Side-chain replacements in a nanobody against a four helix bundle protein

The target is a bacterial four helix bundle protein, or possibly one domain of it: MIFPSDERYALSDQLKRSANAIIANIAESHGRYAYKDKVRVLYIARGEIVETRSHLAVAYGRDYIKQSTFTDLNRRYTMLTQSLNLYIKNLQSK

The starting binder is a nanobody of 122 residues: QVQLQESGGGLVQAGDSLRLSCTTSGSTFSSLNAGWFRQAPGEEREFGASIGILGETNYADSVKGRFTISRDNAKNTVYLQMNSLKAEDTAVYYCAAIFESDSGRNPLLFYWGQGTQVTVSS

Predicted starting complex, target first:
Amino acid sequence: MIFPSDERYALSDQLKRSANAIIANIAESHGRYAYKDKVRVLYIARGEIVETRSHLAVAYGRDYIKQSTFTDLNRRYTMLTQSLNLYIKNLQSK
Amino acid sequence: QVQLQESGGGLVQAGDSLRLSCTTSGSTFSSLNAGWFRQAPGEEREFGASIGILGETNYADSVKGRFTISRDNAKNTVYLQMNSLKAEDTAVYYCAAIFESDSGRNPLLFYWGQGTQVTVSS
């Protein structure tokens, strides 16, 4: 259990929404024909990654998650951001 | 190379239950985020359910309370349990997943499965 209290529950809901919006926006970009439209939606996904990392940082600062968990997730989201930026760059070169 | 394989689709009666599976191959790391999407004839592919790194789930309003997404990382499998199926649930169901890059030097590792048909007769 990561988020047991009322305030922890609100943070968990925010984290849930932002984290799951990442895959929703990436998936939507695949349905867009124009490369500019794809990139616009991918920027939204990138924003959701930033928001998710902010919620994780708050959860860590409030001792809702362990340092090892935070370090691992922070690294994994850094790698995702780098891969997403490369994908966007590839689309923009078309 | 990562591949996603859906299974478990078919023809069922309204009110029945069905469990879809999505298994990954070609990679040893677990997905960062996975989800199920669906596409009815003549419609755009729409979000159904998702599960994140911490096991947090999200559902579209149309399936909330009836569908449950879950994940077994040991089997590299994501499940969609669909209960109380309705005719409007008839669609091709697609699994999707985001996988982390080991170095961040590769383009985004996002994959769709090939889809599995679910048909609910009334």

The site is almost entirely helical. Target residues K16 to H30 supply a nonpolar strip that includes I23, I26 and A27, while T69 to N90 supply L73, Y77, L80, Y87 and the positively charged R76. The nanobody meets them with its three binding loops, CDR1 to CDR3, and part of its framework. Numbering is sequential along each chain and follows no antibody scheme.

All structures are computed, and each effect comes from comparing predicted interfaces, without measurement. Each step modifies the parent sequence, the best design so far, and only an improved variant takes its place.

Step 1 replaces E with D at position 100 in CDR3, where the glutamate forms a salt bridge with target R76. Following this replacement, the complex is predicted to be more stable. D100 keeps the bridge and adds contact with target M79 and L80, while binder N33 gains a hydrogen bond to the backbone of target A19. The shorter acid probably lets the loop sit closer. D100 is carried forward.

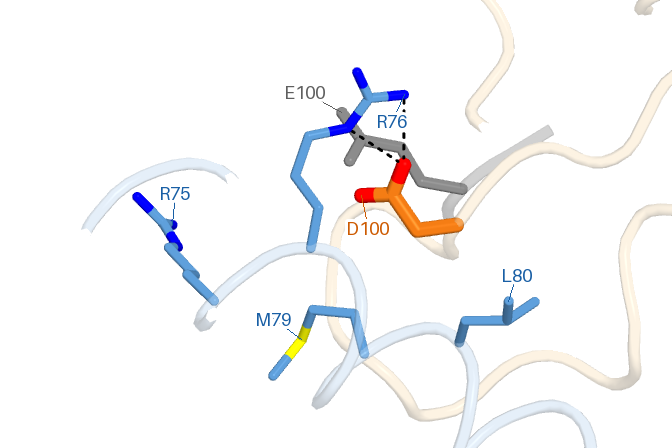
E to D at position 100, with the old side chain in gray, the new in orange, and target R75, R76, M79 and L80 in blue. The close-ups each come from a single predicted structure, whose polar contacts are dashed; the discussion ignores those that don't recur across predictions.

Step 2 combines I to Q at position 53 in CDR2, against target L73, with I to L at position 98 in CDR3, against target I22, I23, I26 and L80. For this variant, the prediction is better binding. Q53 still meets target L73, and L98 keeps every partner except I22. Leucine's shape may suit this nonpolar patch, but neither replacement is isolated. Both enter the parent sequence.

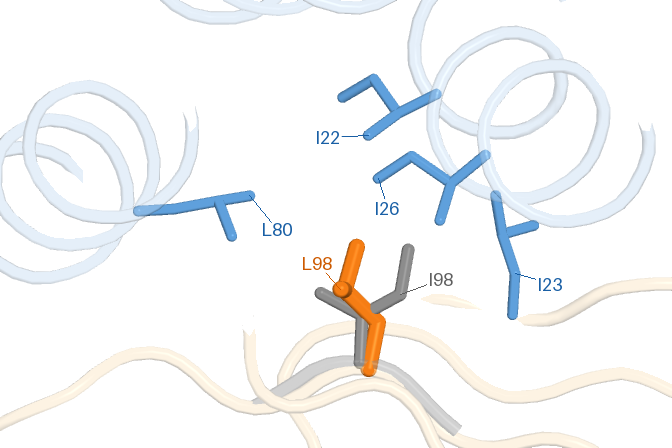
I to L at position 98, with target I22, I23, I26 and L80.

Step 3 changes CDR1: S to A at position 31, L to M at 32 and N to R at 33. Binder S31 grazes target R76, L32 lies against R76, Y77 and L80, and N33 meets I23. The variant is predicted to bind far worse and is discarded. Its placement is too uncertain to reveal new contacts or the responsible replacement.

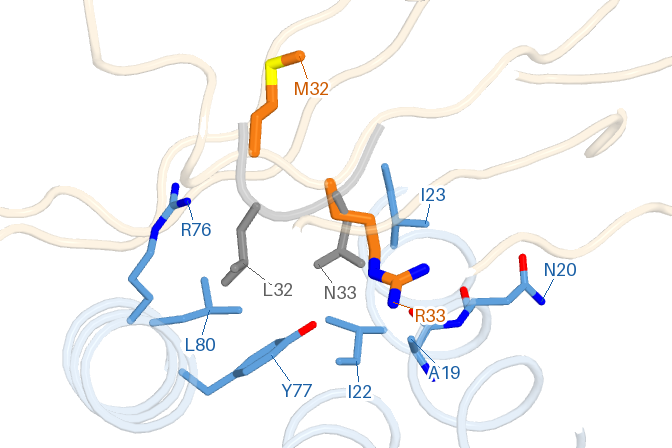
L to M at position 32 and N to R at 33, overlaid on the parent pose near target N20, I23, R76 and L80.

Step 4 pairs S to Y at position 31, at the edge of target R76, with G to S at 104, a CDR3 position without lasting contact. With these replacements, predicted affinity falls sharply, and neither is kept. Y31 only brushes target R76, and S104 target L86. The contacts do not explain the loss, though removing glycine may restrict the loop.

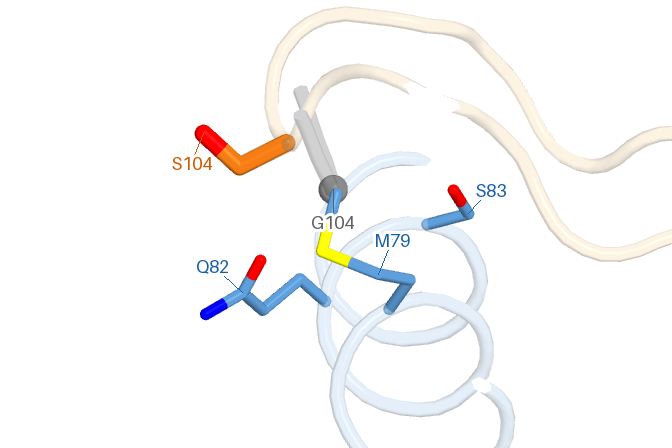
G to S at position 104, with target M79, Q82 and S83.

Step 5 makes L to W at position 32, against target R76, Y77 and L80, and S to H at 101, which skims target M79 and S83. Following these replacements, the modelled complex is much less stable, and the parent sequence stands. No reliable arrangement emerges. Tryptophan may be too large for the leucine's space, although H101 could contribute.

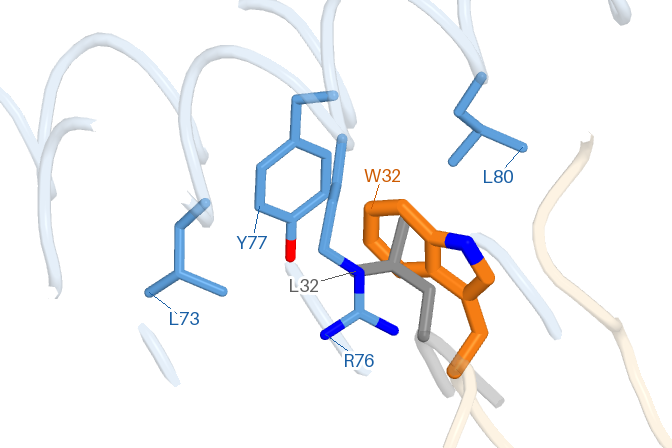
L to W at position 32, with target L73, R76, Y77 and L80.

Step 6 makes S to D at position 30, S to A at 31, N to R at 33 and G to D at 55. Binder S30 has a backbone hydrogen bond with target R76, S31 grazes R76, N33 meets I23, and G55 in CDR2 brushes I2. Here the prediction is better binding, and all four are kept.

D30 adds a salt bridge to target R76, and R33 extends across target A19, N20 and I23. A31 remains peripheral and D55 has no lasting contact, while binder E56 and D100 lose contact with target A19 and L80, respectively. The charge pair and arginine's reach may both help. Since A31 and R33 also appear in step 3, M32 becomes the likeliest cause of that loss.

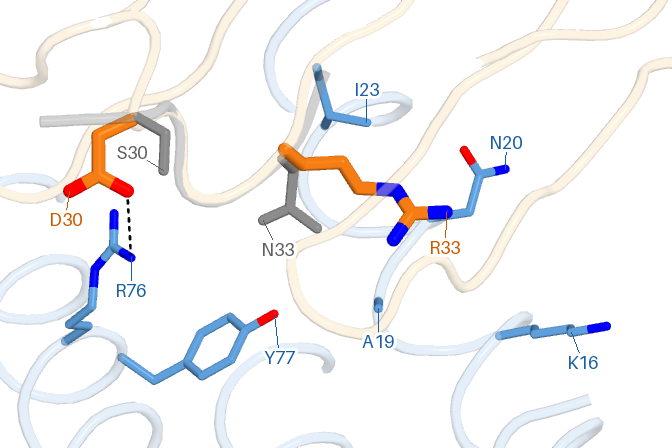
N to R at position 33 and S to D at 30, with target A19, N20, I23 and R76.

Step 7 makes D to S at position 102, where CDR3 lightly touches target R75 and M79. The variant is predicted to bind about as well, so the parent sequence keeps D102. Serine makes the same faint contacts, suggesting that this charge contributes little.

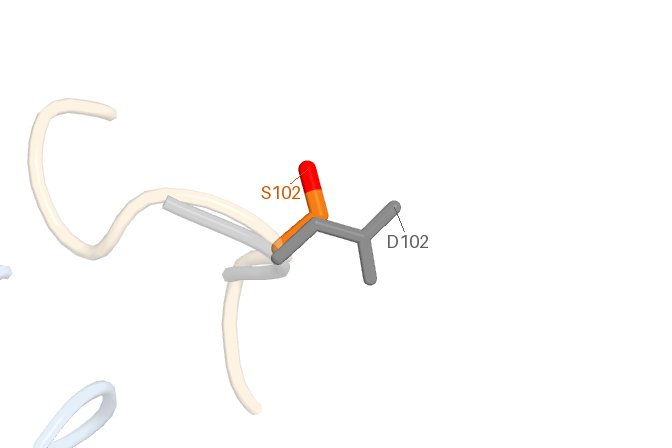
D to S at position 102, with no target residue close enough to draw.

Step 8 makes D to S at position 30, R to Y at 33 and D to H at 100. Both aspartates form salt bridges with target R76, and R33 covers target A19, N20 and I23. Through these replacements, predicted affinity drops steeply, and none is retained. S30 loses steady contact, Y33 hydrogen bonds to target Y77, and H100 to target R76. Binder L32 and L98 also lose target Y77 and I23, respectively. The new hydrogen bonds probably cannot repay the lost salt bridges and packing.

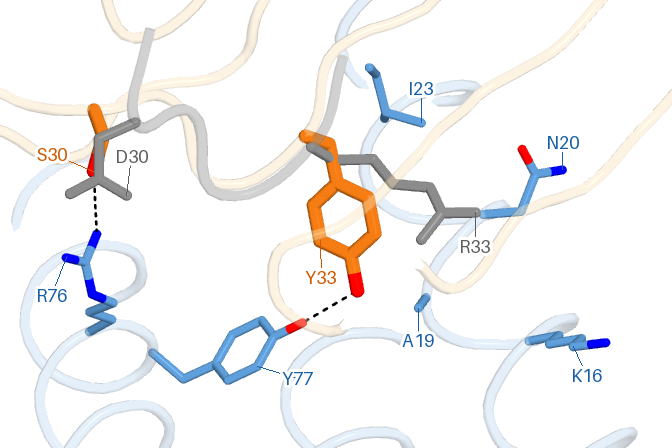
R to Y at position 33 and D to S at 30, with target A19, I23, R76 and Y77.

Step 9 combines L to R at position 32, against target R76, Y77 and L80, with D to K at 100, a salt bridge partner of R76. Following these replacements, the complex is predicted to be far less stable, and both are dropped. The binder has no dependable position. Two new positive charges beside target R76 would plausibly repel it.

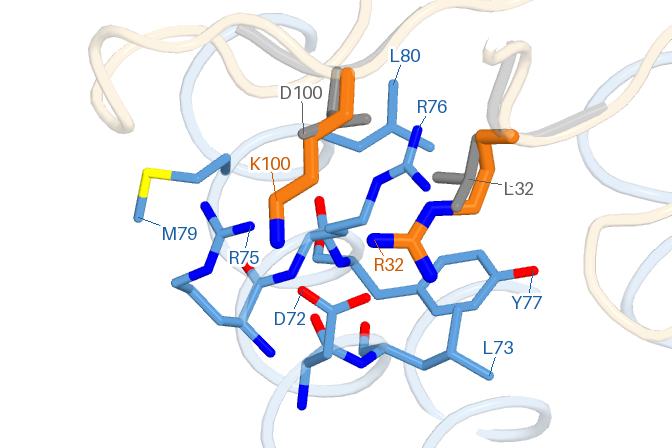
L to R at position 32 and D to K at 100, overlaid on the parent pose near target R75, R76, Y77 and L80.

Step 10 makes L to Y at position 32, again facing target R76, Y77 and L80, and S to G at 101, which skims target M79 and S83. The computed result is much weaker binding, and the parent sequence stays. Y32 hydrogen bonds to the backbone of target R76 but loses Y77, and binder D100 no longer rests against R76. The ring may crowd the site, or glycine may loosen CDR3.

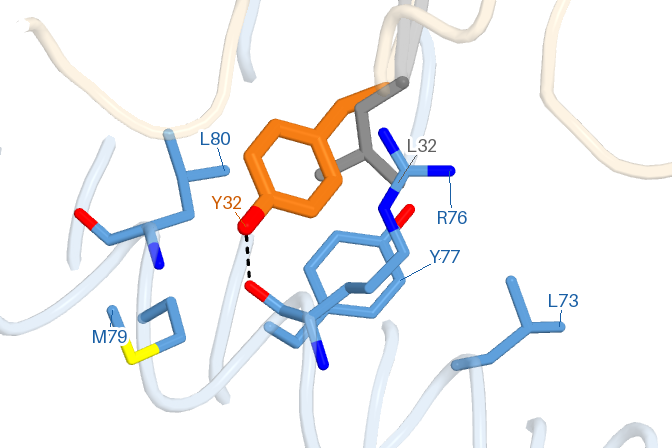
L to Y at position 32, with target L73, R76, Y77 and L80.

Step 11 makes R to W at position 33, where arginine spans target A19, N20 and I23. The variant is expected to bind far worse, so R33 remains. No trustworthy placement is found. A broad, rigid indole probably cannot fit where the slender, flexible arginine lies.

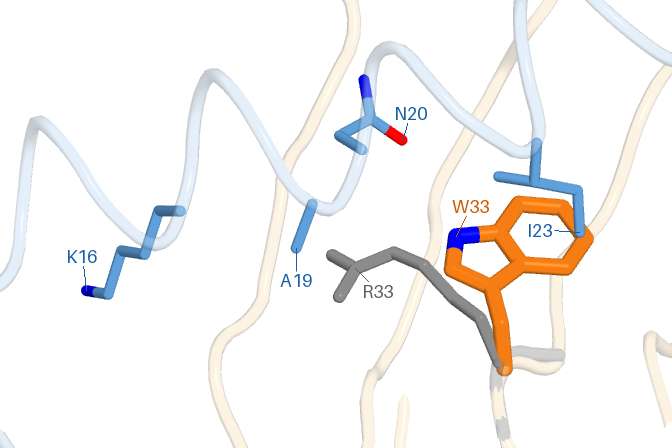
R to W at position 33, overlaid on the parent pose near target K16, A19, N20 and I23.

Step 12 makes G to I at position 35, D to Q at 100 and F to E at 110. G35 in CDR1 grazes target I23, D100 pairs with target R76, and F110 in CDR3 covers target I23, I26, A27 and H30. With the binder so modified, predicted affinity falls greatly, and the variant is set aside. Its contacts are uncertain. Crowding, a lost salt bridge and a charge on nonpolar surface are all plausible causes.

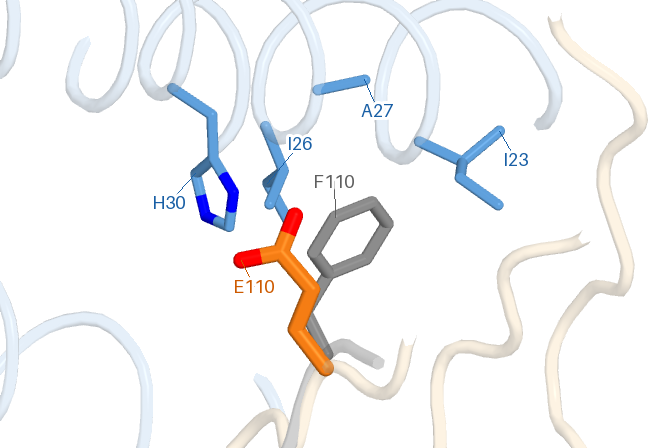
F to E at position 110, overlaid on the parent pose near target I23, I26, A27 and H30.

Step 13 makes only F to H at position 110, over target I23, I26, A27 and H30. Following this replacement, the modelled complex is much less stable. H110 retains only target I26, and binder L98 shifts from target I26 to I22. A new hydrogen bond from binder Q53 to target R76 does not compensate. The patch appears to need the larger, less polar ring, and F110 stays.

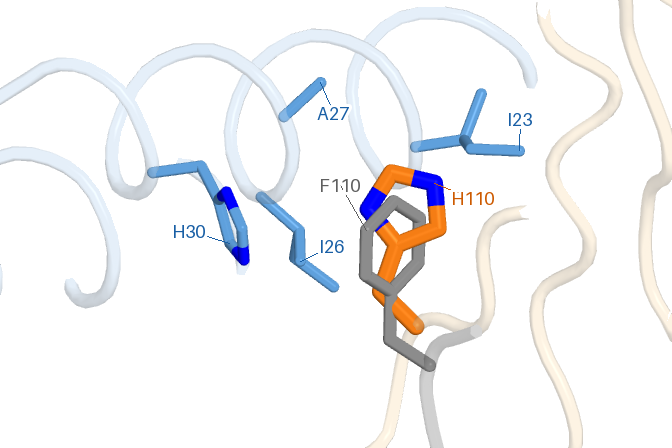
F to H at position 110, with target I23, I26, A27 and H30.

Step 14 makes N to A at position 58, L to N at 98 and N to Y at 106. N58 in CDR2 hydrogen bonds to the backbone of target K16 and touches N20. L98 meets target I23, I26 and L80, and N106 has a backbone hydrogen bond with target S83. The prediction is far poorer binding, and none is adopted. No clear binding geometry results. A polar amide in the nonpolar centre is one likely cost, and disrupted hydrogen bonds are another.

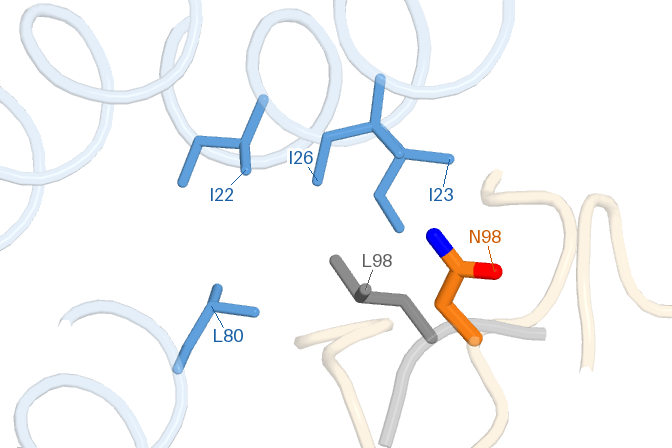
L to N at position 98, with target I22, I23, I26 and L80.

Step 15 makes L to I at position 32, L to A at 54, S to T at 103 and R to Y at 105. L32 meets target R76, Y77 and L80, and L54 in CDR2 meets target L73. S103 brushes target M79 and Q82, and R105 target L86. The variant is predicted to bind much worse and is discarded. I32 keeps the same partners, A54 trades target L73 for M1, and T103 and Y105 lack steady contact. Lost packing at position 54 may matter, but it is not isolated.

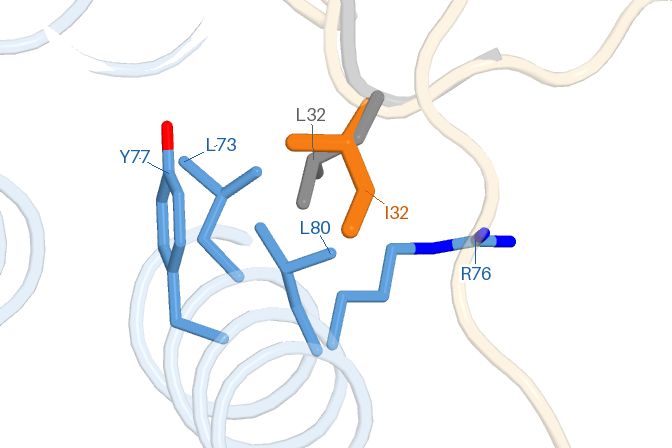
L to I at position 32, with target L73, R76, Y77 and L80.

Step 16 makes L to V at position 54, against target L73. Through this replacement, predicted affinity falls, so L54 is retained. Valine only skims target T69 and L73, although binder N58 gains a hydrogen bond to target N20. Like alanine, valine seems too short to pack well against L73.

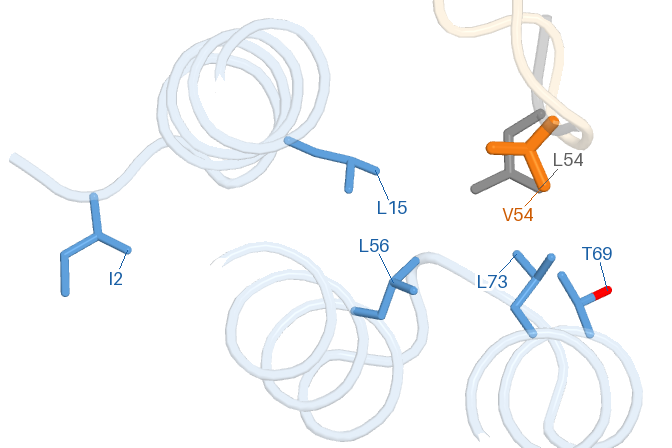
L to V at position 54, with target L15, L56, T69 and L73.

Step 17 makes G to N at position 35, which grazes target I23. Following this replacement, the complex is predicted to be far less stable, and glycine stays. The binder cannot be placed reliably. Together with the isoleucine in step 12, this suggests little room for a side chain.

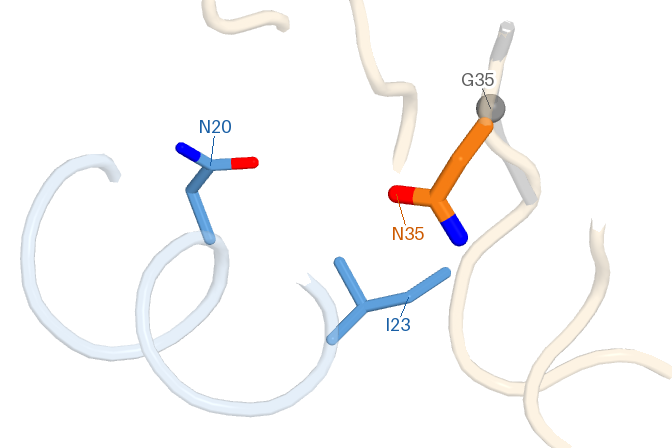
G to N at position 35, overlaid on the parent pose near target N20 and I23.

Step 18 makes F to S at position 29, D to S at 102 and L to A at 109. F29 in CDR1 and L109 in CDR3 have no lasting target contact, and D102 brushes target R75 and M79. For this variant, binding is predicted to improve, and all three are kept.

S29 grazes target R76, while S102 and A109 have no steady partner. Binder D100 gains backbone hydrogen bonds with target L80 and S83, and N106 meets target Y87, although D30 loses its salt bridge. The benefit is probably indirect, through resettled loops. S102 alone makes little difference in step 7, which points to the other replacements or the combination.

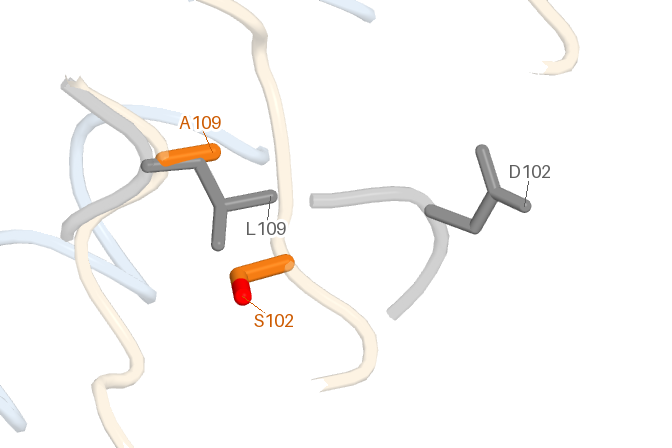
D to S at position 102 and L to A at 109, with the old binder overlaid on the new pose and no target residue close enough to draw.

Step 19 makes L to E at position 32, E to Y at 56, P to I at 107 and F to H at 110. L32 meets target R76, Y77 and L80, and E56 skims target K16 and A19. P107 rests on target L86 and Y87, and F110 covers target I23, I26, A27 and H30. The variant is predicted to bind far worse and is not kept. Its placement is unresolved. H110 alone is costly in step 13, so the other replacements cannot be judged separately.

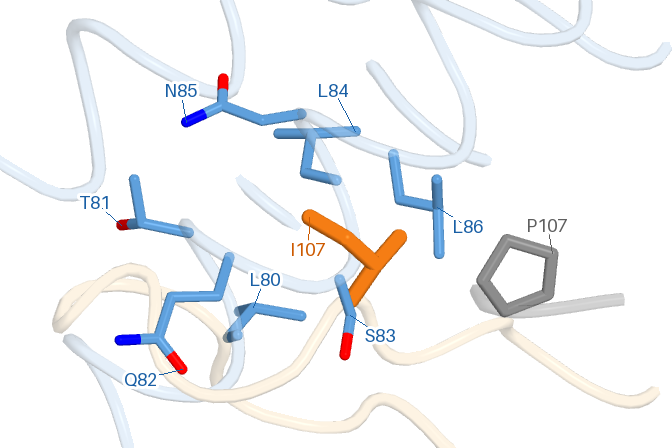
P to I at position 107, overlaid on the parent pose near target S83, L84 and L86.

The best design comes from step 18 and carries the replacements of steps 1, 2, 6 and 18. Its interface is modelled with confidence, and it is predicted to bind far better than the starting nanobody.

Its sequence is: QVQLQESGGGLVQAGDSLRLSCTTSGSTSDALRAGWFRQAPGEEREFGASIGQLDETNYADSVKGRFTISRDNAKNTVYLQMNSLKAEDTAVYYCAALFDSSSGRNPLAFYWGQGTQVTVSS

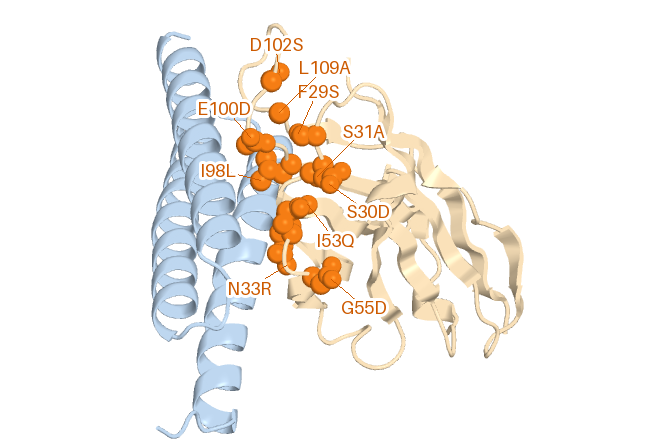
The final complex, with the target pale blue, the binder pale orange, and side chains that differ from the start as orange spheres.

The predictions favor a binder that covers the target's nonpolar surface with closely fitted hydrophobic side chains. Binder L32 lies against target R76, Y77 and L80, L54 reaches L73, L98 meets I23, I26 and L80, and F110 covers the strip from I23 to H30. Binder F37, L108 and W112 extend this surface but are never varied.

Among polar residues, the predictions favor a short acid at binder position 100, paired with target R76, and a flexible arginine at 33 across target A19, N20 and I23. Binder D30 also contacts R76, though its salt bridge appears dispensable, and small residues at 29 and 109 may help indirectly.

The predictions disfavor histidine at binder position 110, tryptophan at 33, a shorter side chain at 54 and added bulk at 35. With less certainty, because these replacements come in groups, they also disfavor replacing L32, making position 98 polar, and presenting positive charge to target R76.